# Substitutions in a nanobody directed at a RelE/ParE family toxin

The target was a RelE/ParE family toxin from a type II toxin-antitoxin system of a Planctomycetota bacterium; the sequence used may represent one domain of the protein. The site comprised a largely hydrophobic set of strands, bordered by helices and loops bearing charged side chains. The binder was a 123-residue nanobody (VHH).

Target sequence: MYKVGVAQQAEKFIRKQDKRVQRQIINKIRGLSENPRPQVCKKLQGYKELYRIPSGNYRIVYTIAEKKLLVFVVRTAHRKDIYKRLDR

Starting nanobody sequence: QVQLVETGGGLVQAGGSLRLSCVASGGTGSIVETGWFRQAPGKERDFVAGITSFLGDTYYQDSVKGRFTISRDNAKNTVYLQMNSLKPEDTAVYYCKAEVFGLGRDPEVYDVWGRGTLVTVSS

Co-folded model of the target and the binder:
Amino acid sequence: MYKVGVAQQAEKFIRKQDKRVQRQIINKIRGLSENPRPQVCKKLQGYKELYRIPSGNYRIVYTIAEKKLLVFVVRTAHRKDIYKRLDR
Amino acid sequence: QVQLVETGGGLVQAGGSLRLSCVASGGTGSIVETGWFRQAPGKERDFVAGITSFLGDTYYQDSVKGRFTISRDNAKNTVYLQMNSLKPEDTAVYYCKAEVFGLGRDPEVYDVWGRGTLVTVSS
């Protein structure tokens, strides 16, 4: 199983949502520990080791440190906002 | 440049309790997991307990299950180890370790260790 980390900004975004949405997103994130590349994931072009999965109208962007068996969620946002400021 | 400081060690009689604290400072928002390890004289450093920073999943060495409880207070950047029903074989230097995710070039995880705190359990 993979360990799961979540960036502080992504966690703050999740914590601001309704509890039903929080649970939905958290369940998707927990699923990445069992399978970091589910069929619904998309590798983001132009980025090394960035992946995206949906959670309803939200998107979860994460990276995988394969040698350490770690998934790190770098961003969670509404699907319309997910690509804003992905770059540093 | 995460830094960890352990407190709460000391001398206690068998059957007693202690609570260790590990306070993190620096770039703590990248901590993935925090754990406790211990090293008895002449032995290797062994895993005791761990807790993940977001999901809160906990892990324990079999010999401490039911007696030790790891918990966290993210607002204080502190992880606790409540040690109950202490035995002489629990005597060791207890170290806090944080696994920290490094953003930048390649995705990587690195360990940060505290200086350790001595727990002595007398008969």
């Amino acid at each position: 199983m993979y360990k799961v980390g979540v960036a502080q900004q992504a966690e703050k975004f999740i914590r601001k949502q309704d509890k039903r949405v929080q649970r939905q997103i958290i369940n998707k994130i927990r699923g990445l520990s069992e399978n970091p590349r589910p069929q619904v994931c998309k590798k983001l072009q132009g980025y090394k080791e960035l992946y995206r999965i949906p959670s309803g109208n939200y998107r979860i962007v994460y990276t995988i440190a394969e040698k350490k068996l770690l998934v790190f969620v770098v961003r969670t946002a509404h699907r319309k906002d997910i690509y804003k400021r992905l770059d540093r | 440049q995460v830094q960890l400081v352990e407190t709460g060690g000391g001398l206690v009689q068998a059957g007693g309790s202690l609570r260790l604290s590990c306070v993190a400072s620096g770039g703590t928002g990248s901590i993935v997991e925090t754990g406790w390890f211990r090293q008895a004289p002449g032995k290797e450093r062994d895993f005791v307990a761990g807790i993940t920073s977001f999901l809160g999943d906990t892990y324990y060495q079999d010999s401490v299950k039911g007696r030790f409880t790891i918990s966290r207070d993210n607002a204080k950047n502190t992880v606790y180890l409540q040690m109950n029903s202490l035995k002489p074989e629990d005597t060791a230097v207890y170290y806090c370790k944080a696994e920290v995710f490094g953003l930048g070039r390649d995705p990587e995880v690195y360990d940060v260790w505290g200086r350790g705190t001595l727990v002595t359990v007398s008969s």

Binding was never measured, and all structures and outcomes described here were computed. Residues are numbered sequentially along each chain, without an antibody numbering scheme.

In the starting model, binder F54 in CDR2 lay among target V6, E11, I14, I26 and I29, while binder D57 formed a salt bridge with target R30. Binder V32 in CDR1 and F101 in CDR3 covered target L70 and F72, and binder E33 and E99 both paired with target K3. Each candidate was built from, and compared with, the parent sequence, meaning the best design at that point.

## Candidate 1: L55K and E99T

The predicted affinity conferred by L55K and E99T trailed that of the parent sequence. In CDR2, L55 had rested against target V4 and R30, and in CDR3, E99 had paired with target K3. The candidate could not be placed reliably on the target. A lysine near target R30 may have been repelled, and threonine could not keep the salt bridge, but the two effects were not separated.

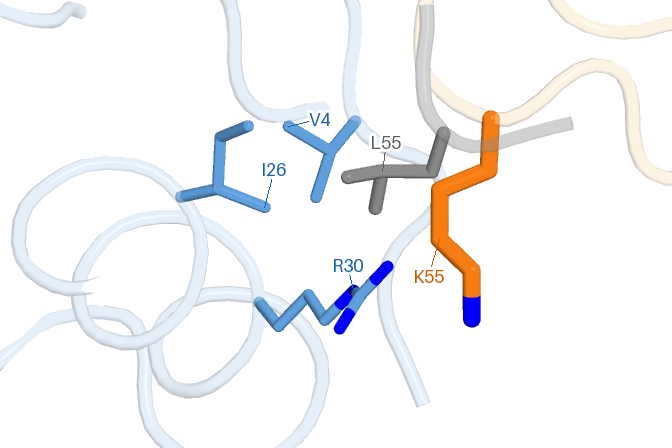
L55K near target V4, I26 and R30, with the old side chain in gray, the new one in orange and target residues in blue. Dashes in these pictures mark polar contacts in a single prediction; the text follows the consensus of the predictions, so the two can differ.

## Candidate 2: F54I

Modelled affinity for the target was reduced after F54I. The phenylalanine had spanned target V6 on a strand and I14, I26 and I29 on the helices, whereas the isoleucine variant gave no dependable binding geometry. Hydrophobicity alone was apparently insufficient, perhaps because a shorter, branched side chain could not fill the space of the ring.

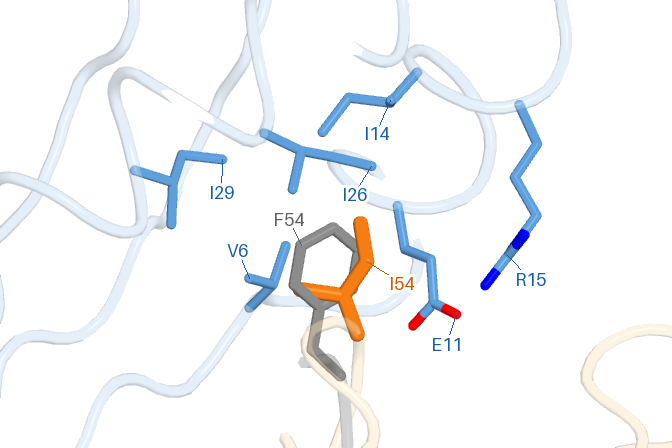
F54I among target V6, E11, I14, R15, I26 and I29.

## Candidate 3: F54H and L55S

The next pair, F54H and L55S, severely hurt predicted binding. Both put polar groups where CDR2 had met a mostly nonpolar surface, including target V4, V6 and I26, and the resulting complex was uncertain. Histidine retained a ring, but burying polar atoms without hydrogen-bond partners is costly, which could have applied at either position.

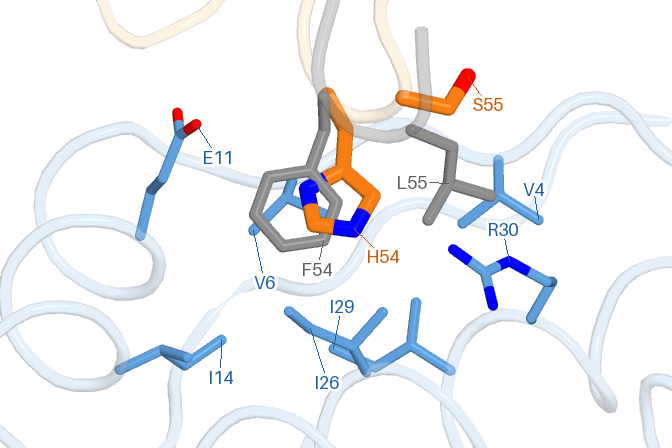
F54H and L55S with target V4, V6, I14, I26, I29 and R30.

## Candidate 4: V32N

V32N appeared to weaken binding in the prediction. This CDR1 valine had contacted target G5, L70 and F72, and with asparagine no trustworthy pose emerged. Because the two side chains are similar in size, an amide facing nonpolar strand residues was the likely difficulty.

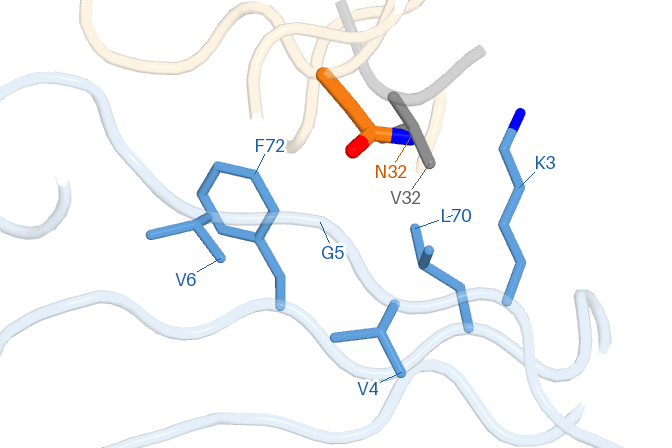
V32N beside target G5, L70 and F72.

## Candidate 5: G29D

Against the parent sequence, G29D gave better computed binding. The CDR1 glycine had only grazed target V6, A7 and Q8. The aspartate lay against target Q8, formed a backbone-to-backbone hydrogen bond with it, and made further bonds to the main chain of target Q8 and Q9.

Elsewhere, binder S53 bonded to the backbone of target V6, binder N74 bonded to target E11, and binder Y59 met target K3. These gains may have outweighed the losses, which included the salt bridge from binder E99 to target K3. G29D was carried forward.

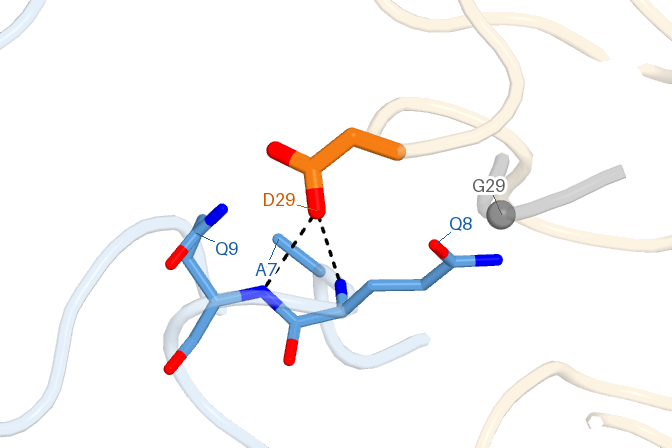
G29D beside target A7, Q8 and Q9.

## Candidate 6: V32I

V32I in the binder was expected to lower affinity for the target. Valine had touched target L70 and F72, but isoleucine kept only L70, and the nanobody shifted. Binder S53 lost its bond to target V6 and binder L55 left target V4, although binder E99 regained target K3. In this background, the extra methyl group may have disturbed the seating of CDR2.

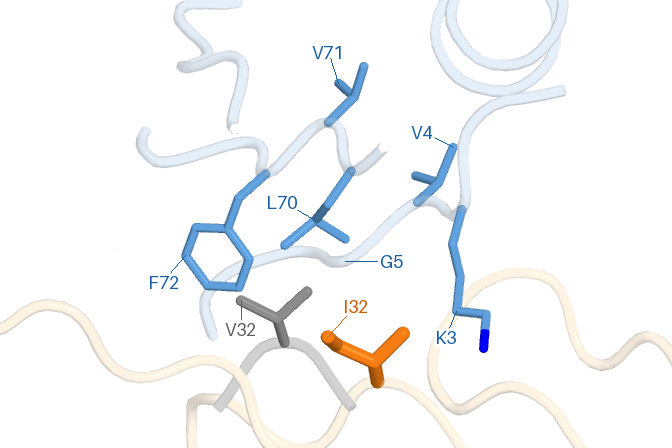
V32I near target K3, G5, L70 and F72.

## Candidate 7: S30L and E108Y

With S30L and E108Y, predicted affinity fell far behind that of the parent sequence. S30 in CDR1 had made only marginal contact with target F72, and E108 in CDR3 had no persistent partner. The candidate lacked a reliable pose, and these sparse contacts did not explain so large a loss.

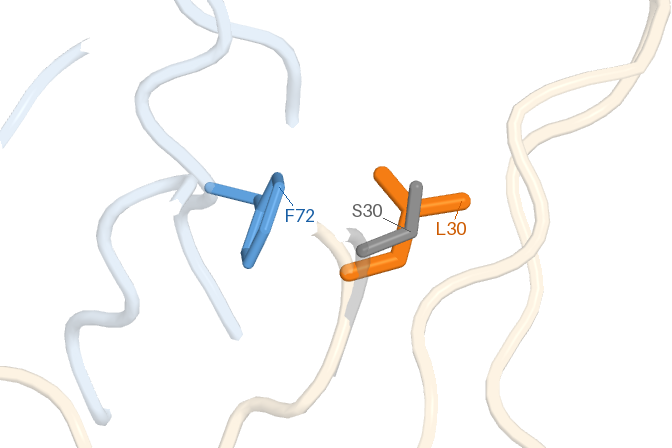
S30L beside target F72.

## Candidate 8: V32I and E108Y

Computed affinity was reduced after V32I and E108Y together. I32 kept target L70 and F72 and also reached K3, while Y108, like the glutamate before it, made no lasting contact. Binder R72 and E99 gained salt bridges to target E11 and K3, respectively, but binder D111 lost its bridge to target K68 and binder Y59 left target K3. Adding the tyrosine therefore did not turn V32I into a gain.

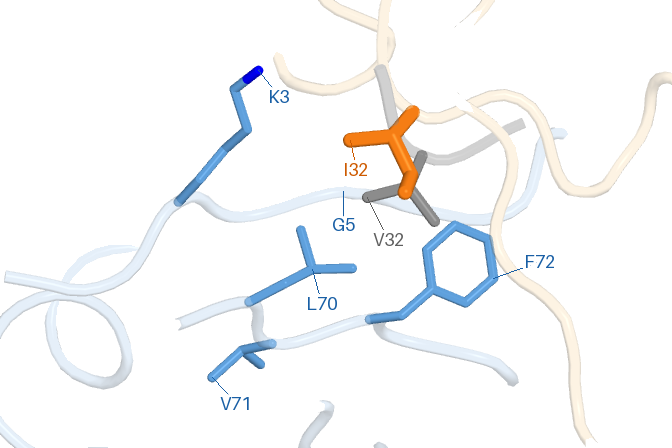
V32I with target K3, G5, L70, V71 and F72.

## Candidate 9: S30L and P107K

The combination of S30L and P107K hurt modelled binding. Both residues nevertheless gained contacts. L30 settled against target F72, and in CDR3, K107 exchanged the proline's contact with target K48 for a salt bridge to target E49 and a hydrogen bond to target T63.

The nanobody moved, however, bringing binder R72 close to the like-charged target R15 and separating binder D111 from target K68. The local gains were probably offset across the wider interface.

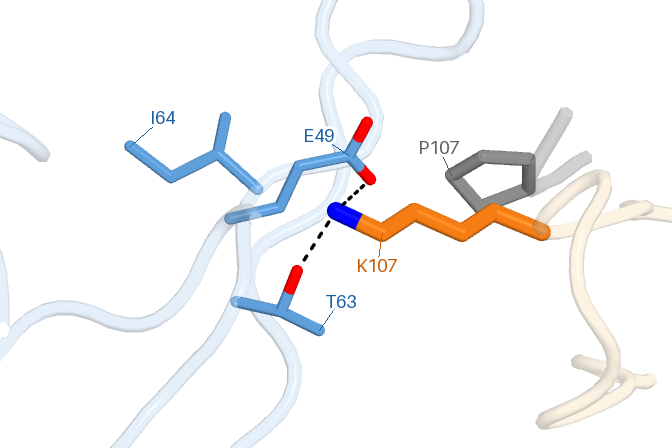
P107K near target E49, T63 and I64, with the old binder superimposed on the new pose.

## Candidate 10: V32I and E33V

V32I with E33V appeared to strengthen binding in the prediction. I32 retained target L70 and F72. Next to it in CDR1, V33 gave up the glutamate's salt bridge to target K3 but stayed against that lysine. Binder E99 gained contact with target L70, while binder N74 and N77 lost hydrogen bonds to target E11 and Q8.

Since V32I alone had set back the same parent sequence, E33V made the difference, at least alongside I32. A small nonpolar residue may have suited this strand surface better than a charge that had to shed water. Both substitutions were carried forward.

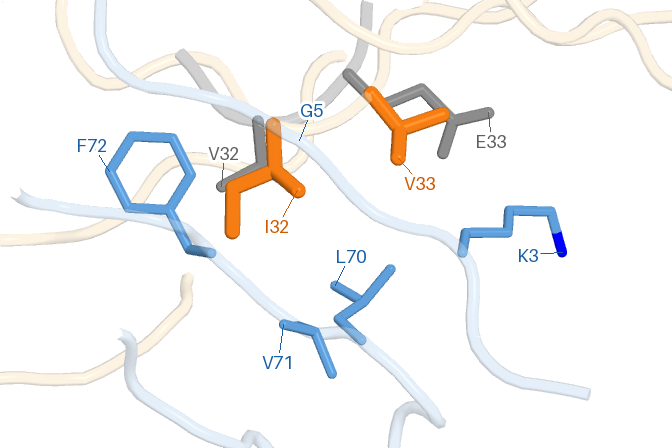
V32I and E33V near target K3, G5, L70 and F72.

## Candidate 11: F54L and V109S

Relative to the parent sequence, F54L with V109S gave far worse computed binding. F54 had nestled among target V6, E11, I14, R15 and I26, and V109 in CDR3 had lain against target A65 and K68. No credible complex was obtained. Both substitutions removed nonpolar surface, and although neither was isolated, the result was consistent with F54I.

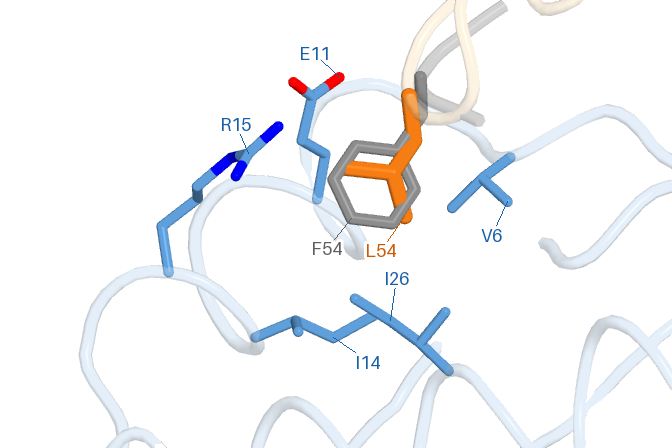
F54L among target V6, E11, I14, R15 and I26.

## Candidate 12: D29G and E108Y

D29G and E108Y in the binder were expected to raise affinity. In the parent sequence, D29 still touched target Q8 but no longer hydrogen-bonded to it. Glycine restored the backbone-to-backbone bond, which needs no side chain. Binder E99 also gained a salt bridge with target K68, while binder V33 drew away from target K3.

Position 108 had no stable contact before or after, so its contribution remained unclear. Both substitutions were kept, leaving V32I, E33V and E108Y as the differences from the start.

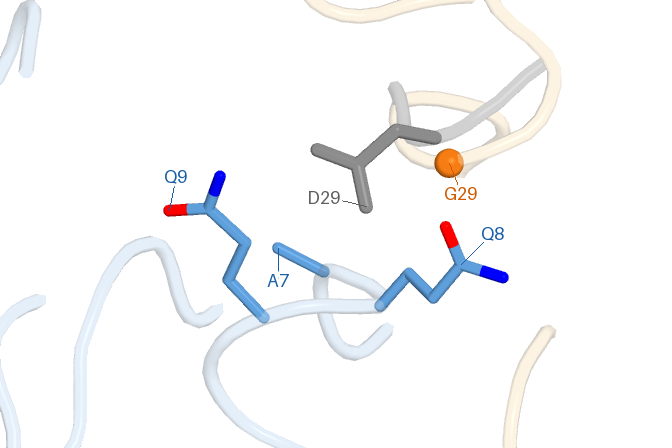
D29G beside target A7, Q8 and Q9.

## Candidate 13: V33N and F54D

The affinity predicted for V33N with F54D lay far below that of the parent sequence. V33 had only skimmed target K3 and L70, whereas F54 had been extensively engaged, and the new complex was poorly defined. A carboxylate among hydrophobic residues and near target E11 was a plausible cause, though V33N may have contributed.

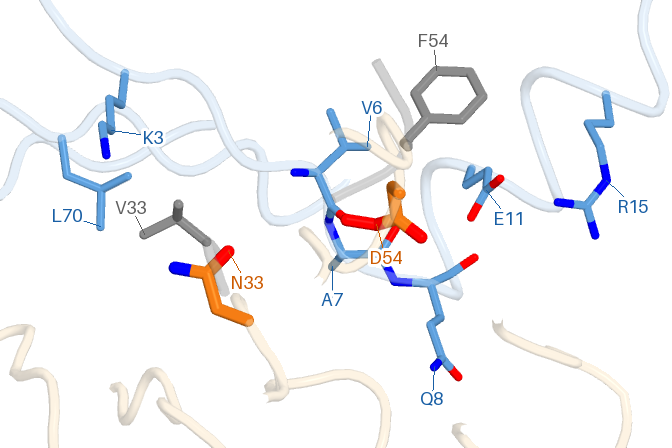
F54D and V33N with target K3, V6, E11, R15 and L70.

## Candidate 14: G29A and V33D

Modelled affinity was greatly reduced after G29A and V33D, and the nanobody's position became uncertain. Alanine may have restricted the loop conformation that let G29 bond to target Q8. Alternatively, aspartate may have been poorly accommodated near target L70, despite the positive charge of target K3.

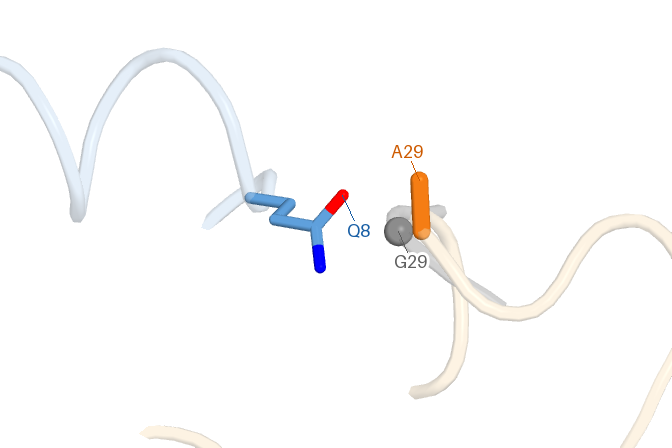
G29A beside target Q8.

## Candidate 15: S30L

Taken alone, S30L hurt predicted binding. Leucine, like serine, only brushed target F72, so the contacts offered no clear explanation. The result did show that the substitution, previously seen only in pairs, could be unfavorable by itself.

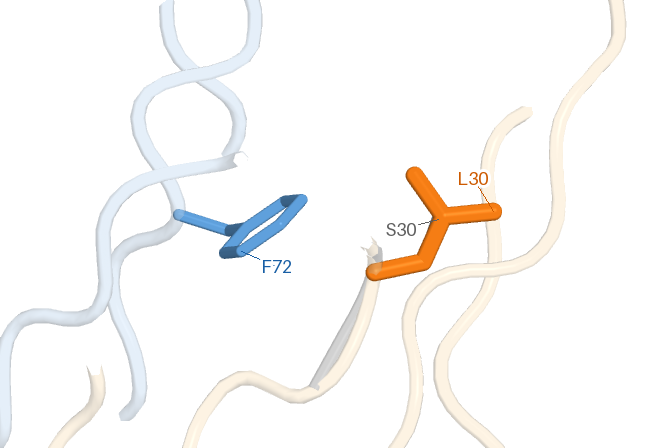
S30L near target F72.

## Candidate 16: S53E and D111P

S53E with D111P appeared to weaken binding sharply in the model. S53 in CDR2 had bonded to the backbone of target V6, and D111 in CDR3 had paired with target K68. Neither replacement held a consistent contact, and binder T52 also left target V4. New contacts elsewhere, including binder V109 with target L70, apparently did not compensate.

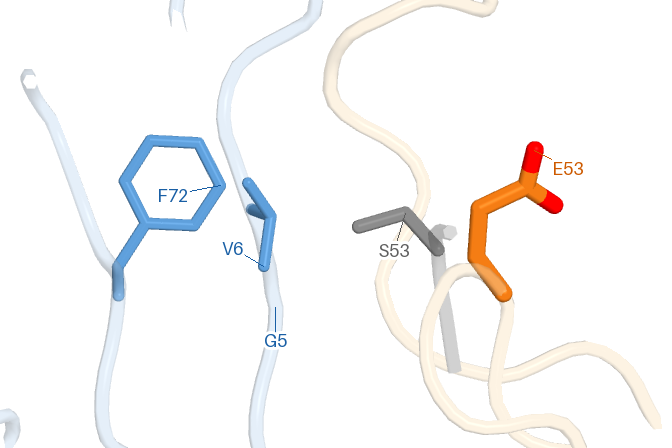
S53E near target G5, V6 and F72.

## Candidate 17: S53Y

Compared with the parent sequence, S53Y gave far worse computed binding. The tyrosine lost the bond to target V6 and made only glancing contact with target E11. Binder T52 again left target V4, and binder E99 lost its salt bridge with target K68. Together with the preceding candidate, this suggested that position 53 needed a short side chain able to bond to the target backbone.

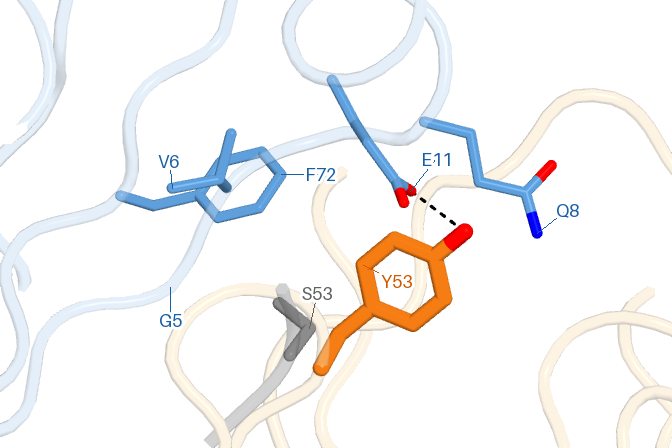
S53Y near target G5, V6, Q8, E11 and F72.

## Candidate 18: D57Y and P107R

D57Y and P107R in the binder were expected to lower affinity substantially. In CDR2, Y57 scarcely reached target R30, the aspartate's former salt-bridge partner, and binder L55 left target V4. R107 traded the proline's contacts with target L50 and T63 for a hydrogen bond to the backbone of target D87. As in the P107K candidate, a new polar contact accompanied an overall loss, though position 107 was isolated in neither.

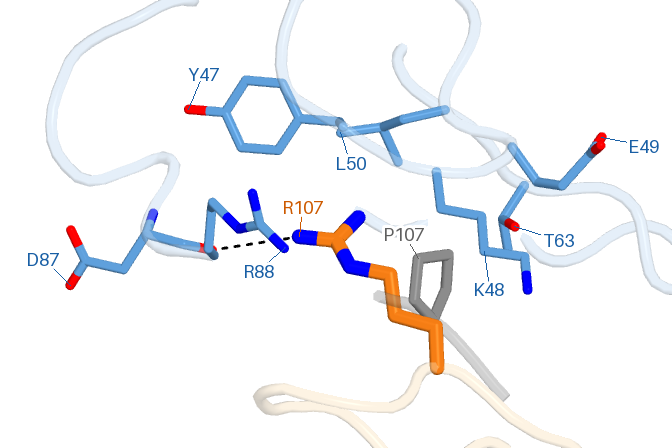
P107R near target K48, E49, L50, T63 and D87.

## Candidate 19: L103H and D106Q

The predicted affinity conferred by L103H and D106Q, both in CDR3, fell short of that of the parent sequence. Histidine did not maintain the leucine's contact with target L86. Q106 still touched and hydrogen-bonded to target K48, but lacked the aspartate's bond to its backbone. The lost hydrophobic contact, the removal of a negative charge beside a lysine, or both could have been responsible.

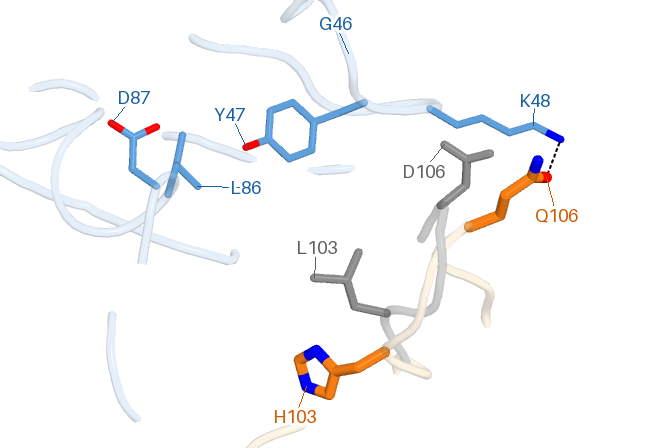
D106Q and L103H near target G46, Y47, K48, L86 and D87.

## Final design and target preferences

The best design overall was candidate 12, which carried V32I, E33V and E108Y. Its predicted binding was far better than that of the starting nanobody, and its interface was modelled with confidence.

Final nanobody sequence: QVQLVETGGGLVQAGGSLRLSCVASGGTGSIIVTGWFRQAPGKERDFVAGITSFLGDTYYQDSVKGRFTISRDNAKNTVYLQMNSLKPEDTAVYYCKAEVFGLGRDPYVYDVWGRGTLVTVSS

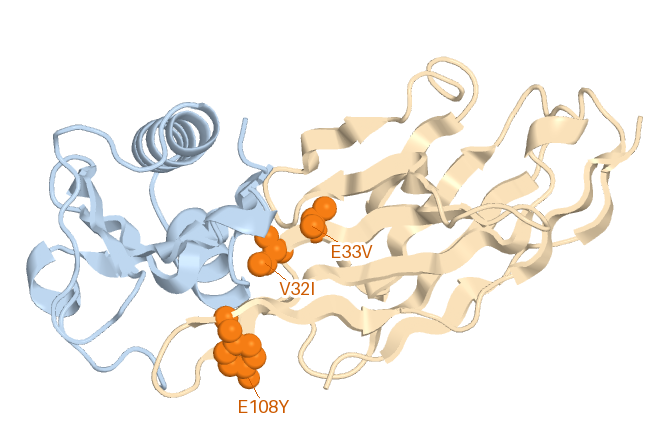
The final complex, with the target in pale blue, the binder in pale orange and side chains that differ from the start as orange spheres.

The predictions favored an interface anchored by CDR2. Binder position 54 was best served by phenylalanine against target V6, I14 and I26, and position 53 by a small serine bonded to the backbone of target V6. Nonpolar L55 and acidic D57 complemented target V4 and R30, although these binder positions were varied only in pairs.

In CDR1, the predictions favored a backbone hydrogen bond from position 29 to target Q8 and a nonpolar residue at 32 over target L70 and F72, with isoleucine favored only alongside V33. In CDR3, the preferred model set binder F101, L103, P107 and V109 against target F72, L86, L50 and A65, respectively. Acidic binder residues met the nearby lysines, D106 at target K48 and E99 and D111 at target K68.

The predictions disfavored smaller or polar replacements for binder F54, larger residues at 53, asparagine at 32 and leucine at 30. Candidates with polar replacements for V33 or long basic residues at 107 also fared poorly, though always with a second substitution. Overall, preserving hydrophobic fit and backbone hydrogen bonds was favored over adding individual salt bridges.